Engineer: The surface this binder covers is a stretch of beta sheet with neighbouring loops and part of a helix, mixing hydrophobic, polar and charged side chains. It belongs to large ribosomal subunit protein uL18.

The target sequence is: MISKPDKNKKRQRRHARVRSKISGTAECPRLNVYRSNKNIYAQVIDDVAGVTLVSASTLDSEISGGSKTELASQVGALVAKRAVEKKIENVVFDRGGYIYHGRVQALAEAARENGLKF

The starting minibinder, 92 residues long, is: DDYFEREFSKLLDKIVERLKKKKSGLSKAIYEYAMEIGRFFAYMGLTEKEAQTTPADIAYTVLKLHGYKFDEFKFKKKIMEGLEEKKKELEQ

Analyst: Every structure and outcome we discuss is computed, and none comes from a binding measurement. Each variant is compared with the parent sequence, meaning the best design up to that point.

Engineer: Take Leu65Asn/Glu72Asn. Binder Leu65, in helix 3, lies against target Tyr41, Ser55, Ala56 and Ser57, while binder Glu72, in helix 4, touches target Val51. What happens?

Analyst: The variant ranks lower. It has no reliable modelled placement, so the cost of making a packed leucine polar is only a guess, and either edit could be responsible.

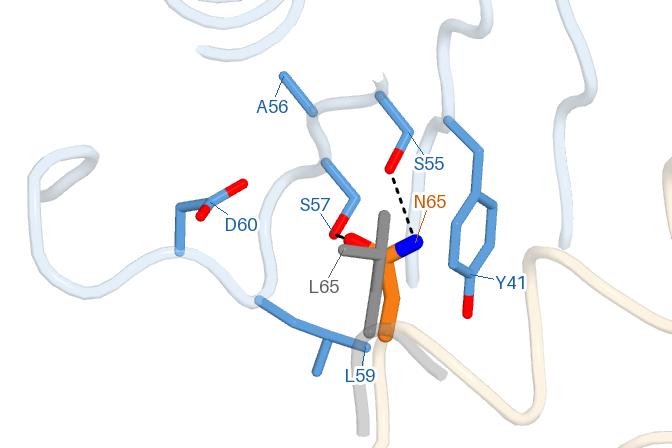
Leu65Asn near target Tyr41, Ser55, Ala56 and Ser57, with the old side chain gray, the new one orange and target residues blue. Here and below, any dashes link polar atoms that lie close in one sampled model; the description keeps to bonds found in a majority of the models.

Engineer: What about Thr54Asn/Glu72Tyr? Binder Thr54, in helix 3, hydrogen-bonds to target Arg30, and the glutamate rests on target Val51.

Analyst: That is a predicted loss. The complex is too uncertain for contacts to explain it, and the starting design remains the parent sequence.

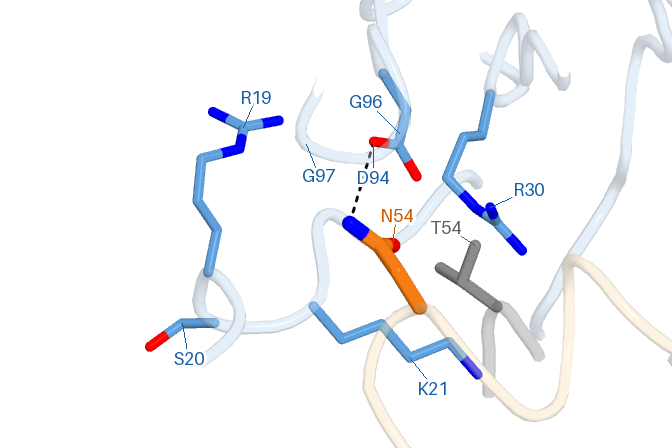
Thr54Asn, with target Lys21, Arg30 and Asp94.

Engineer: Thr61Asn changes a helix 3 residue that both touches and hydrogen-bonds to target Gln43. How does it fare?

Analyst: Predicted affinity is higher, and the edit is carried forward. The binder shifts, and its Asn61 stays against target Gln43 while bonding to target Ser55 and the Ala42 backbone. The longer amide, both donor and acceptor, probably reaches partners that threonine cannot. Binder Glu72 also gains a hydrogen bond to target Thr52.

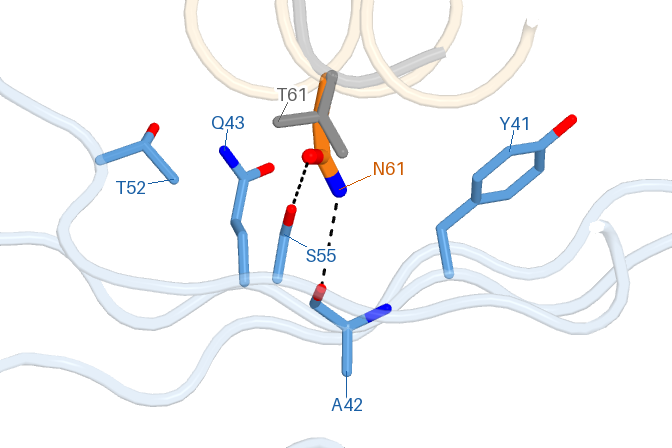
Thr61Asn, with target Ala42, Gln43 and Ser55.

Engineer: And Tyr3Asn/Leu65Val? Binder Tyr3, in helix 1, leans on target Arg11, and the leucine covers target Tyr41 and Ser55 through Ser57.

Analyst: It ranks far lower. Binder Asn3 has no lasting contact, and Val65 reaches only target Tyr41 and Ser57. The binder moves, losing its Asn61 bond to target Ala42 and its His66 bond to target Tyr41. Valine may be too short here, though its effect isn't isolated.

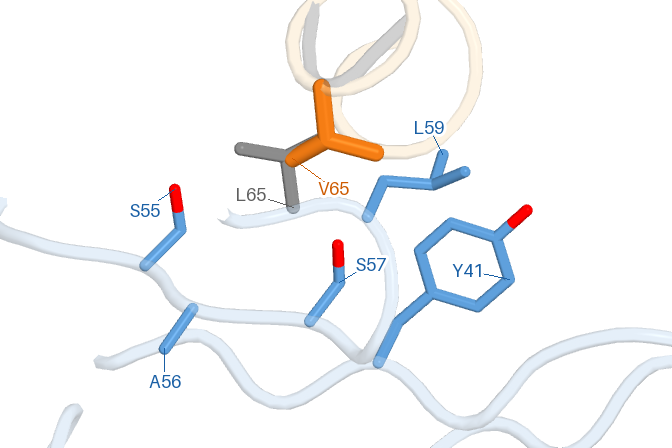
Leu65Val, with target Tyr41, Ser55, Ala56 and Ser57.

Engineer: Consider Glu72Leu alone. The glutamate now touches target Val51 and hydrogen-bonds to both the backbone and side chain of target Thr52.

Analyst: The predicted loss is large. Leucine only grazes target Gly50, and the repositioned binder loses bonds from its Asn61 to target Ala42 and its Lys64 to target Ser55. The carboxylate's hydrogen bonds, which leucine cannot make, seem to anchor helix 4.

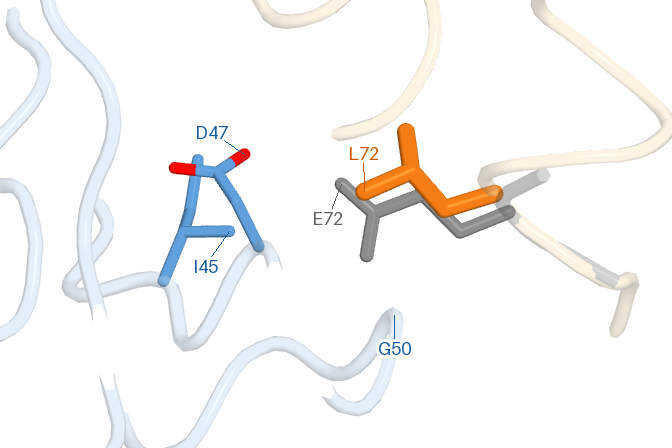
Glu72Leu, with the old binder overlaid on the new pose beside target Ile45, Asp47 and Gly50.

Engineer: Tyr3Pro/Glu72Arg replaces the tyrosine on target Arg11 and the glutamate on target Val51 and Thr52. Where does it rank?

Analyst: Far lower, with no dependable bound structure. Proline may disturb helix 1, and arginine cannot accept hydrogen bonds as glutamate does, but neither explanation is tested separately.

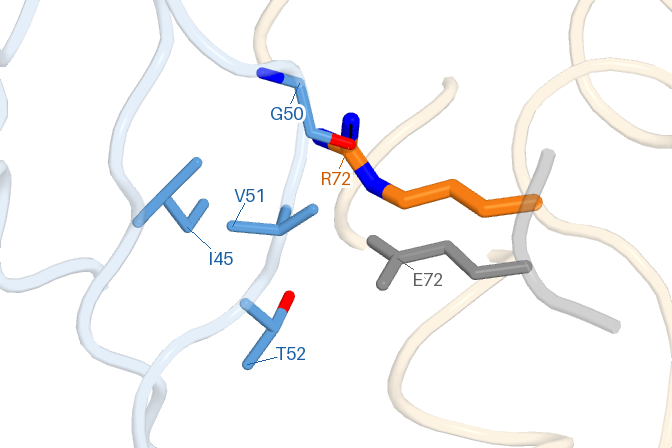
Glu72Arg, with target Gly50, Val51 and Thr52.

Engineer: How about Tyr3Trp/Thr54Tyr, which changes the residue against target Arg11 and the one bonded to target Arg30?

Analyst: Predicted affinity is much lower. Binder Trp3 meets target Arg14, while binder Tyr54 lies on target Asn32 and Gly96 and bonds to that glycine's backbone. The threonine's bond is gone and the binder shifts, suggesting that the new contacts come at the expense of overall fit.

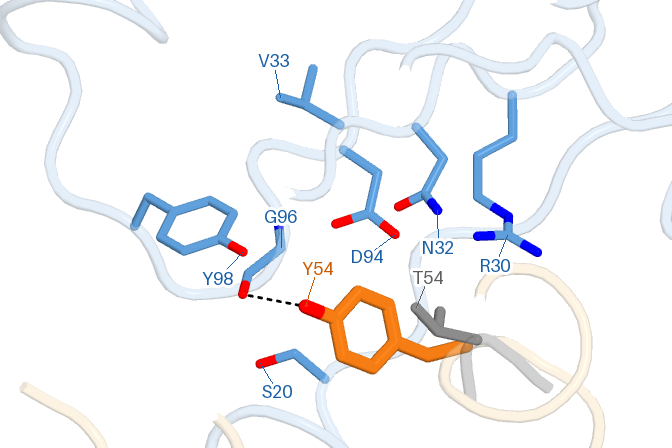
Thr54Tyr, with target Arg30, Asn32 and Gly96.

Engineer: Binder Phe73, in helix 4, has no consistent contact with the target. What does Phe73Asp do?

Analyst: It brings a large predicted loss, and the binder's placement becomes uncertain. Interface contacts don't explain this. The ring may support the binder's own fold, a job for which a small charged side chain is poorly suited.

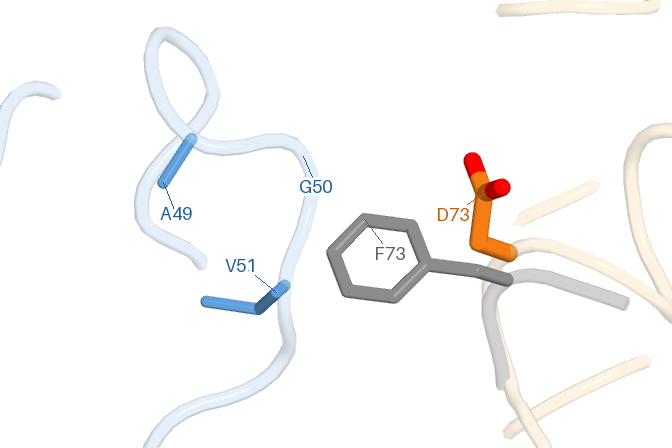
Phe73Asp, with target Ala49, Gly50 and Val51.

Engineer: Glu50Asp/Thr53Tyr alters helix 3, where the glutamate touches target Ala16 and the threonine brushes target Ser20. What is the result?

Analyst: A predicted gain, so both edits join the parent sequence. With the binder shifted, its Asp50 touches target Val18. Binder Tyr53 spreads over target Lys21, Ile22 and Arg30, bonds to the Ile22 backbone, and uses its own backbone to bond to Arg30. An aromatic ring suits the long aliphatic stems of lysine and arginine, although the credit belongs to the pair of edits.

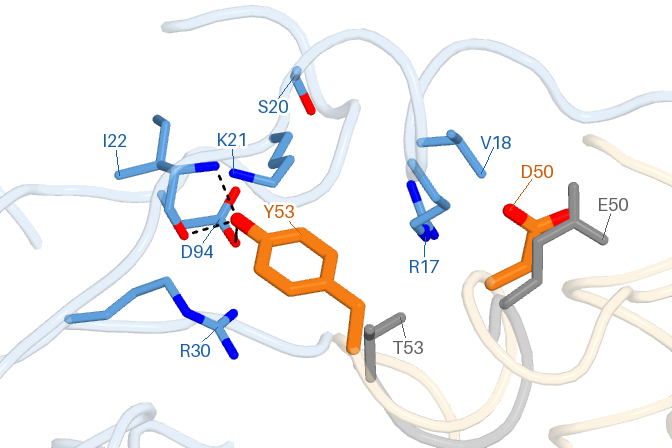
Glu50Asp/Thr53Tyr, with target Val18, Lys21, Ile22 and Arg30.

Engineer: What of Asp57Asn? This helix 3 aspartate forms a salt bridge with target Arg30, touches target Ile45 and sits near target Asp47. Its backbone bonds to target Gln43.

Analyst: The variant ranks higher and becomes the parent sequence. Asparagine keeps the Gln43 and Ile45 contacts but gives up the salt bridge. Relief from repulsion by target Asp47 plausibly outweighs that. Elsewhere, binder Asp50 gains a salt bridge with target Lys21, and binder His66 loses its bond to target Tyr41.

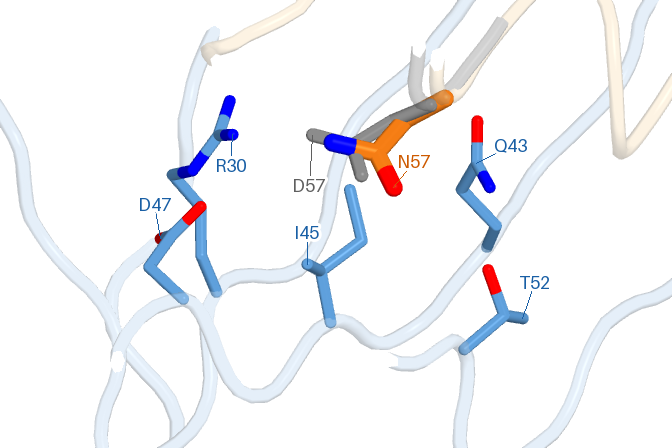
Asp57Asn, with target Arg30, Gln43, Ile45 and Asp47.

Engineer: Binder Tyr43, in helix 2, just skims target Lys4. How does Tyr43Asp compare?

Analyst: It ranks about level and isn't kept. The aspartate pairs with target Lys9, and binder Leu46 picks up target Ala16. A peripheral salt bridge may do little more than repay the cost of shedding water.

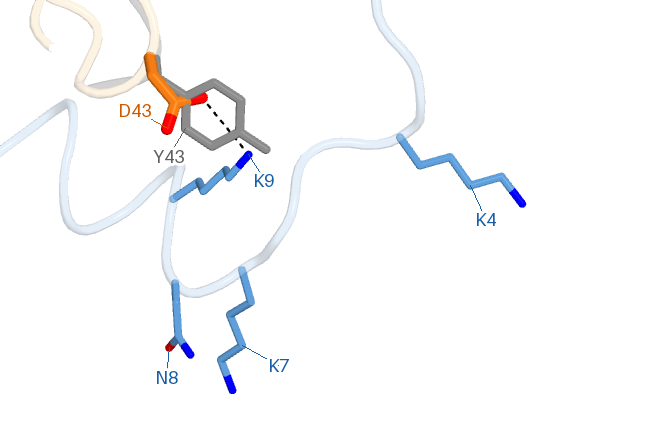
Tyr43Asp, with target Lys4 and Lys9.

Engineer: And Asp50Leu/Asn61Glu? The aspartate pairs with target Lys21, while the asparagine touches target Gln43 and bonds to target Ala42 and Ser55.

Analyst: Predicted affinity is far lower, and no trustworthy complex emerges. Leucine cannot form a salt bridge, and glutamate lacks the amide's hydrogen-bond donor. Either could matter.

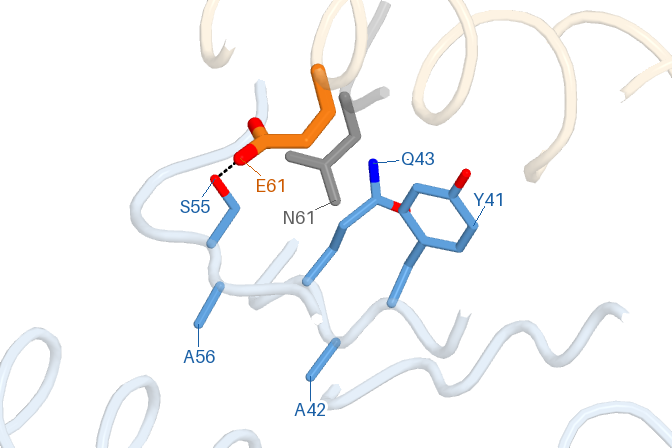
Asn61Glu, with target Ala42, Gln43 and Ser55.

Engineer: Asp2Tyr/Asn57His changes a loop residue that grazes target Arg17 and the asparagine on target Gln43 and Ile45. What comes of it?

Analyst: Predicted affinity is essentially unchanged, so the parent sequence stays. Binder Tyr2 finds no steady partner. Binder His57 keeps the asparagine's contacts and adds target Gly50 and Val51, but binder Asn61 loses its bond to target Ala42. These changes may cancel, and position 57 appears to tolerate another largely neutral side chain.

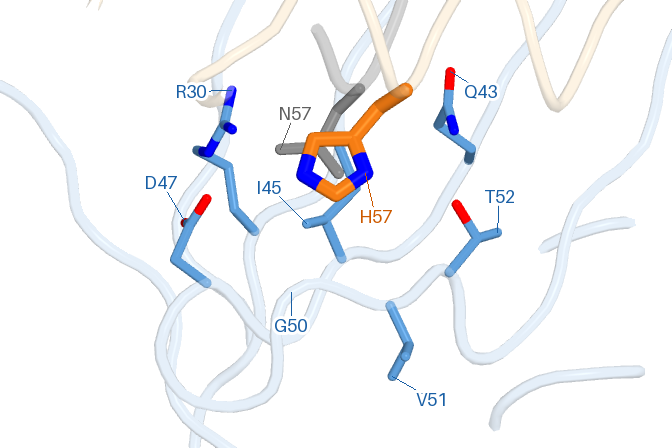
Asn57His, with target Gln43, Ile45, Gly50 and Val51.

Engineer: Take Gly45Thr/Tyr53Gln. The loop glycine lightly touches target Gln12, and the tyrosine lies across target Lys21, Ile22 and Arg30.

Analyst: This one ranks lower. Binder Thr45 only brushes target Arg14. Binder Gln53 retains the tyrosine's hydrogen bonds but packs against target Ser20 instead, and the binder's Asp50 salt bridge disappears. That hints that the ring's packing matters beyond hydrogen bonding, though replacing a flexible glycine could also cost something.

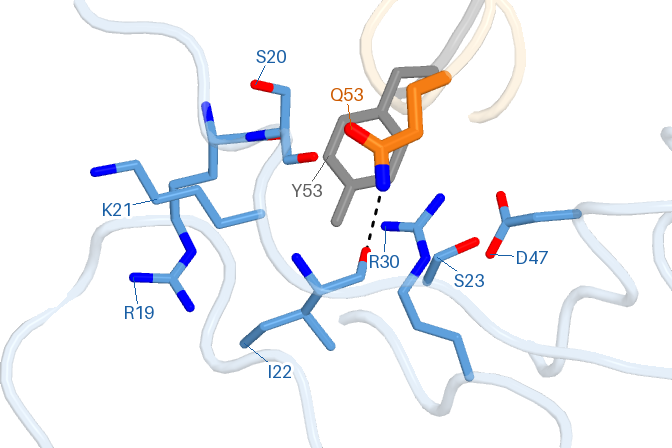
Tyr53Gln, with target Ser20, Lys21, Ile22 and Arg30.

Engineer: What about Phe4Tyr/Lys76Thr? Binder Phe4, in helix 1, now lacks a stable target contact, and binder Lys76, in helix 4, bonds to the backbone of target Gly50.

Analyst: That gives a large predicted loss. The tyrosine scarcely reaches target Val18, and the threonine makes no lasting contact. The binder moves, losing its links from Ser9, Asp50 and Tyr53 to target Tyr34, Lys21 and the Ile22 backbone, respectively. Threonine is probably too short to replace lysine, but the added hydroxyl at position 4 may contribute.

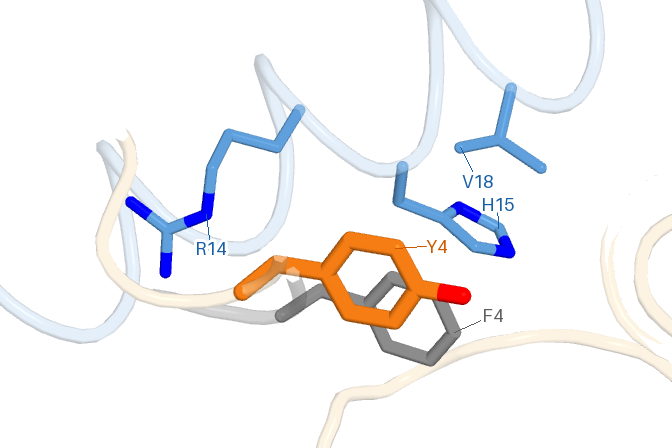
Phe4Tyr, with target Arg14, His15 and Val18.

Engineer: Leu65Thr changes only the leucine on target Tyr41, Ser55, Ala56 and Ser57. How does it rank?

Analyst: Much lower. Threonine touches target Tyr41, Ser57 and Leu59, leaving Ser55 and Ala56 behind. The binder shifts, and its Ser9 and Asn57 hydrogen bonds and Asp50 salt bridge are lost. Together with the valine and asparagine variants, this suggests that the patch needs both leucine's reach and its hydrophobicity.

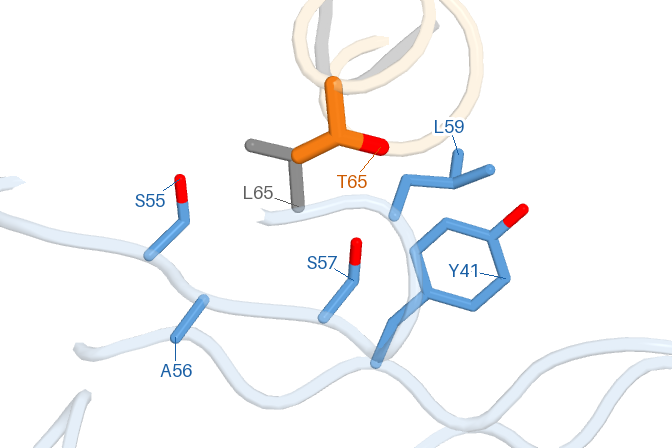
Leu65Thr, with target Tyr41, Ser55, Ala56, Ser57 and Leu59.

Engineer: And Ser9Val/Glu72Thr? The helix 1 serine hydrogen-bonds to target Tyr34, and the glutamate contacts target Val51 and Thr52.

Analyst: Predicted affinity is much lower, and the bound arrangement is unresolved. Valine has no hydroxyl, and threonine may not span the gap to target Thr52, but the blame can't be divided.

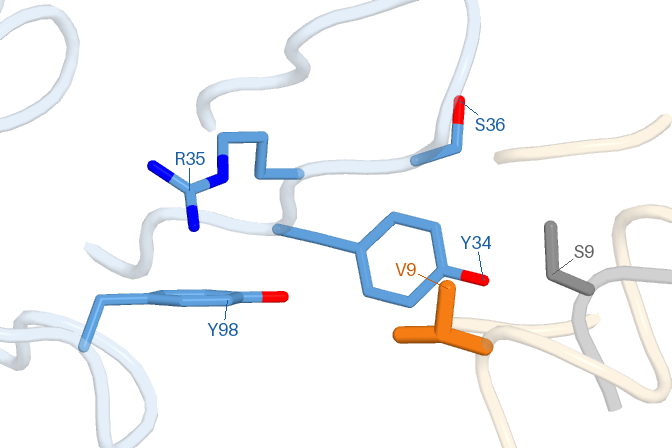
Ser9Val, with target Tyr34, Ser36 and Tyr98.

Engineer: What does Thr54Leu do on its own, at the threonine bonded to target Arg30?

Analyst: It ranks far lower. Leucine settles against target Asn32, and in the shifted complex, target Lys21 loses its salt bridge with binder Asp50 and its packing with binder Tyr53. A compact hydroxyl-bearing residue seems to fit best, consistent with the asparagine and tyrosine variants here.

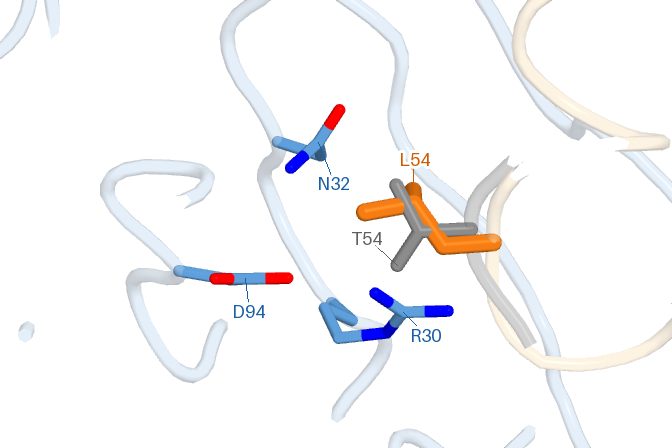
Thr54Leu, with target Arg30, Asn32 and Asp94.

Engineer: Binder His66, in helix 3, rests on target Leu59. What happens with His66Asn?

Analyst: The ranking hardly changes, and the edit isn't carried forward. Asparagine makes only glancing contact with target Tyr41 and Leu59, so the histidine's packing probably contributes little.

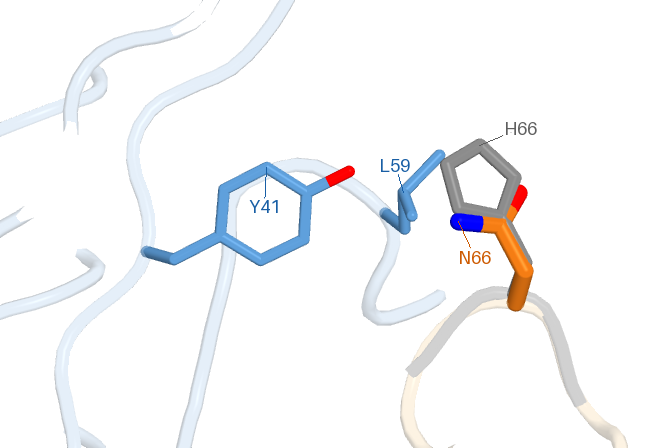
His66Asn, with target Tyr41 and Leu59.

Engineer: Which design ranks highest overall?

Analyst: The one carrying Glu50Asp/Thr53Tyr/Asp57Asn/Thr61Asn. It ranks far higher than the start, and its interface is predicted with confidence.

Its sequence is: DDYFEREFSKLLDKIVERLKKKKSGLSKAIYEYAMEIGRFFAYMGLTEKDAQYTPANIAYNVLKLHGYKFDEFKFKKKIMEGLEEKKKELEQ

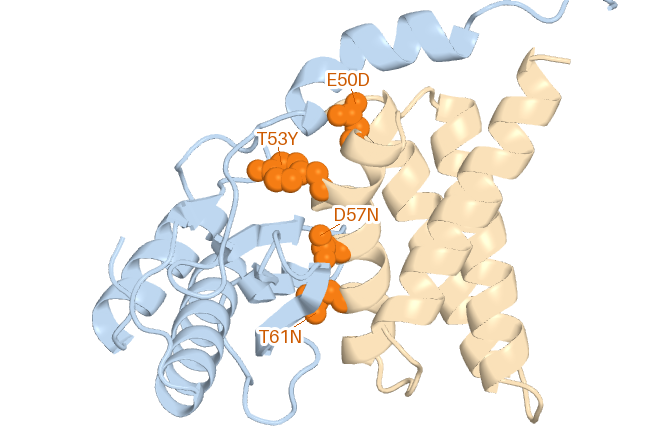
The whole final complex, with the target pale blue, the binder pale orange and side chains that differ from the start as orange spheres.

Engineer: So what does this target want from a binder?

Analyst: The predictions favor an interface carried by binder helix 3. That means a small hydroxyl at position 54 for target Arg30, a neutral residue at 57 beside target Asp47, an amide at 61 for target Ala42 and Ser55, and leucine at 65 against target Tyr41 and Ser55 through Ser57. They also favor binder Asp50 and Tyr53 together around target Lys21, and binder Glu72 bonding from helix 4 to target Thr52.

Binder Phe73 is worth keeping despite lacking steady target contact, as are Ser9 and Lys76, on weaker evidence from paired edits. Binder positions 43 and 66 look more forgiving. The predictions argue against short or polar residues at 65, bulk at 54, negative charge at 57 or 73, and giving up the carboxylate at 72.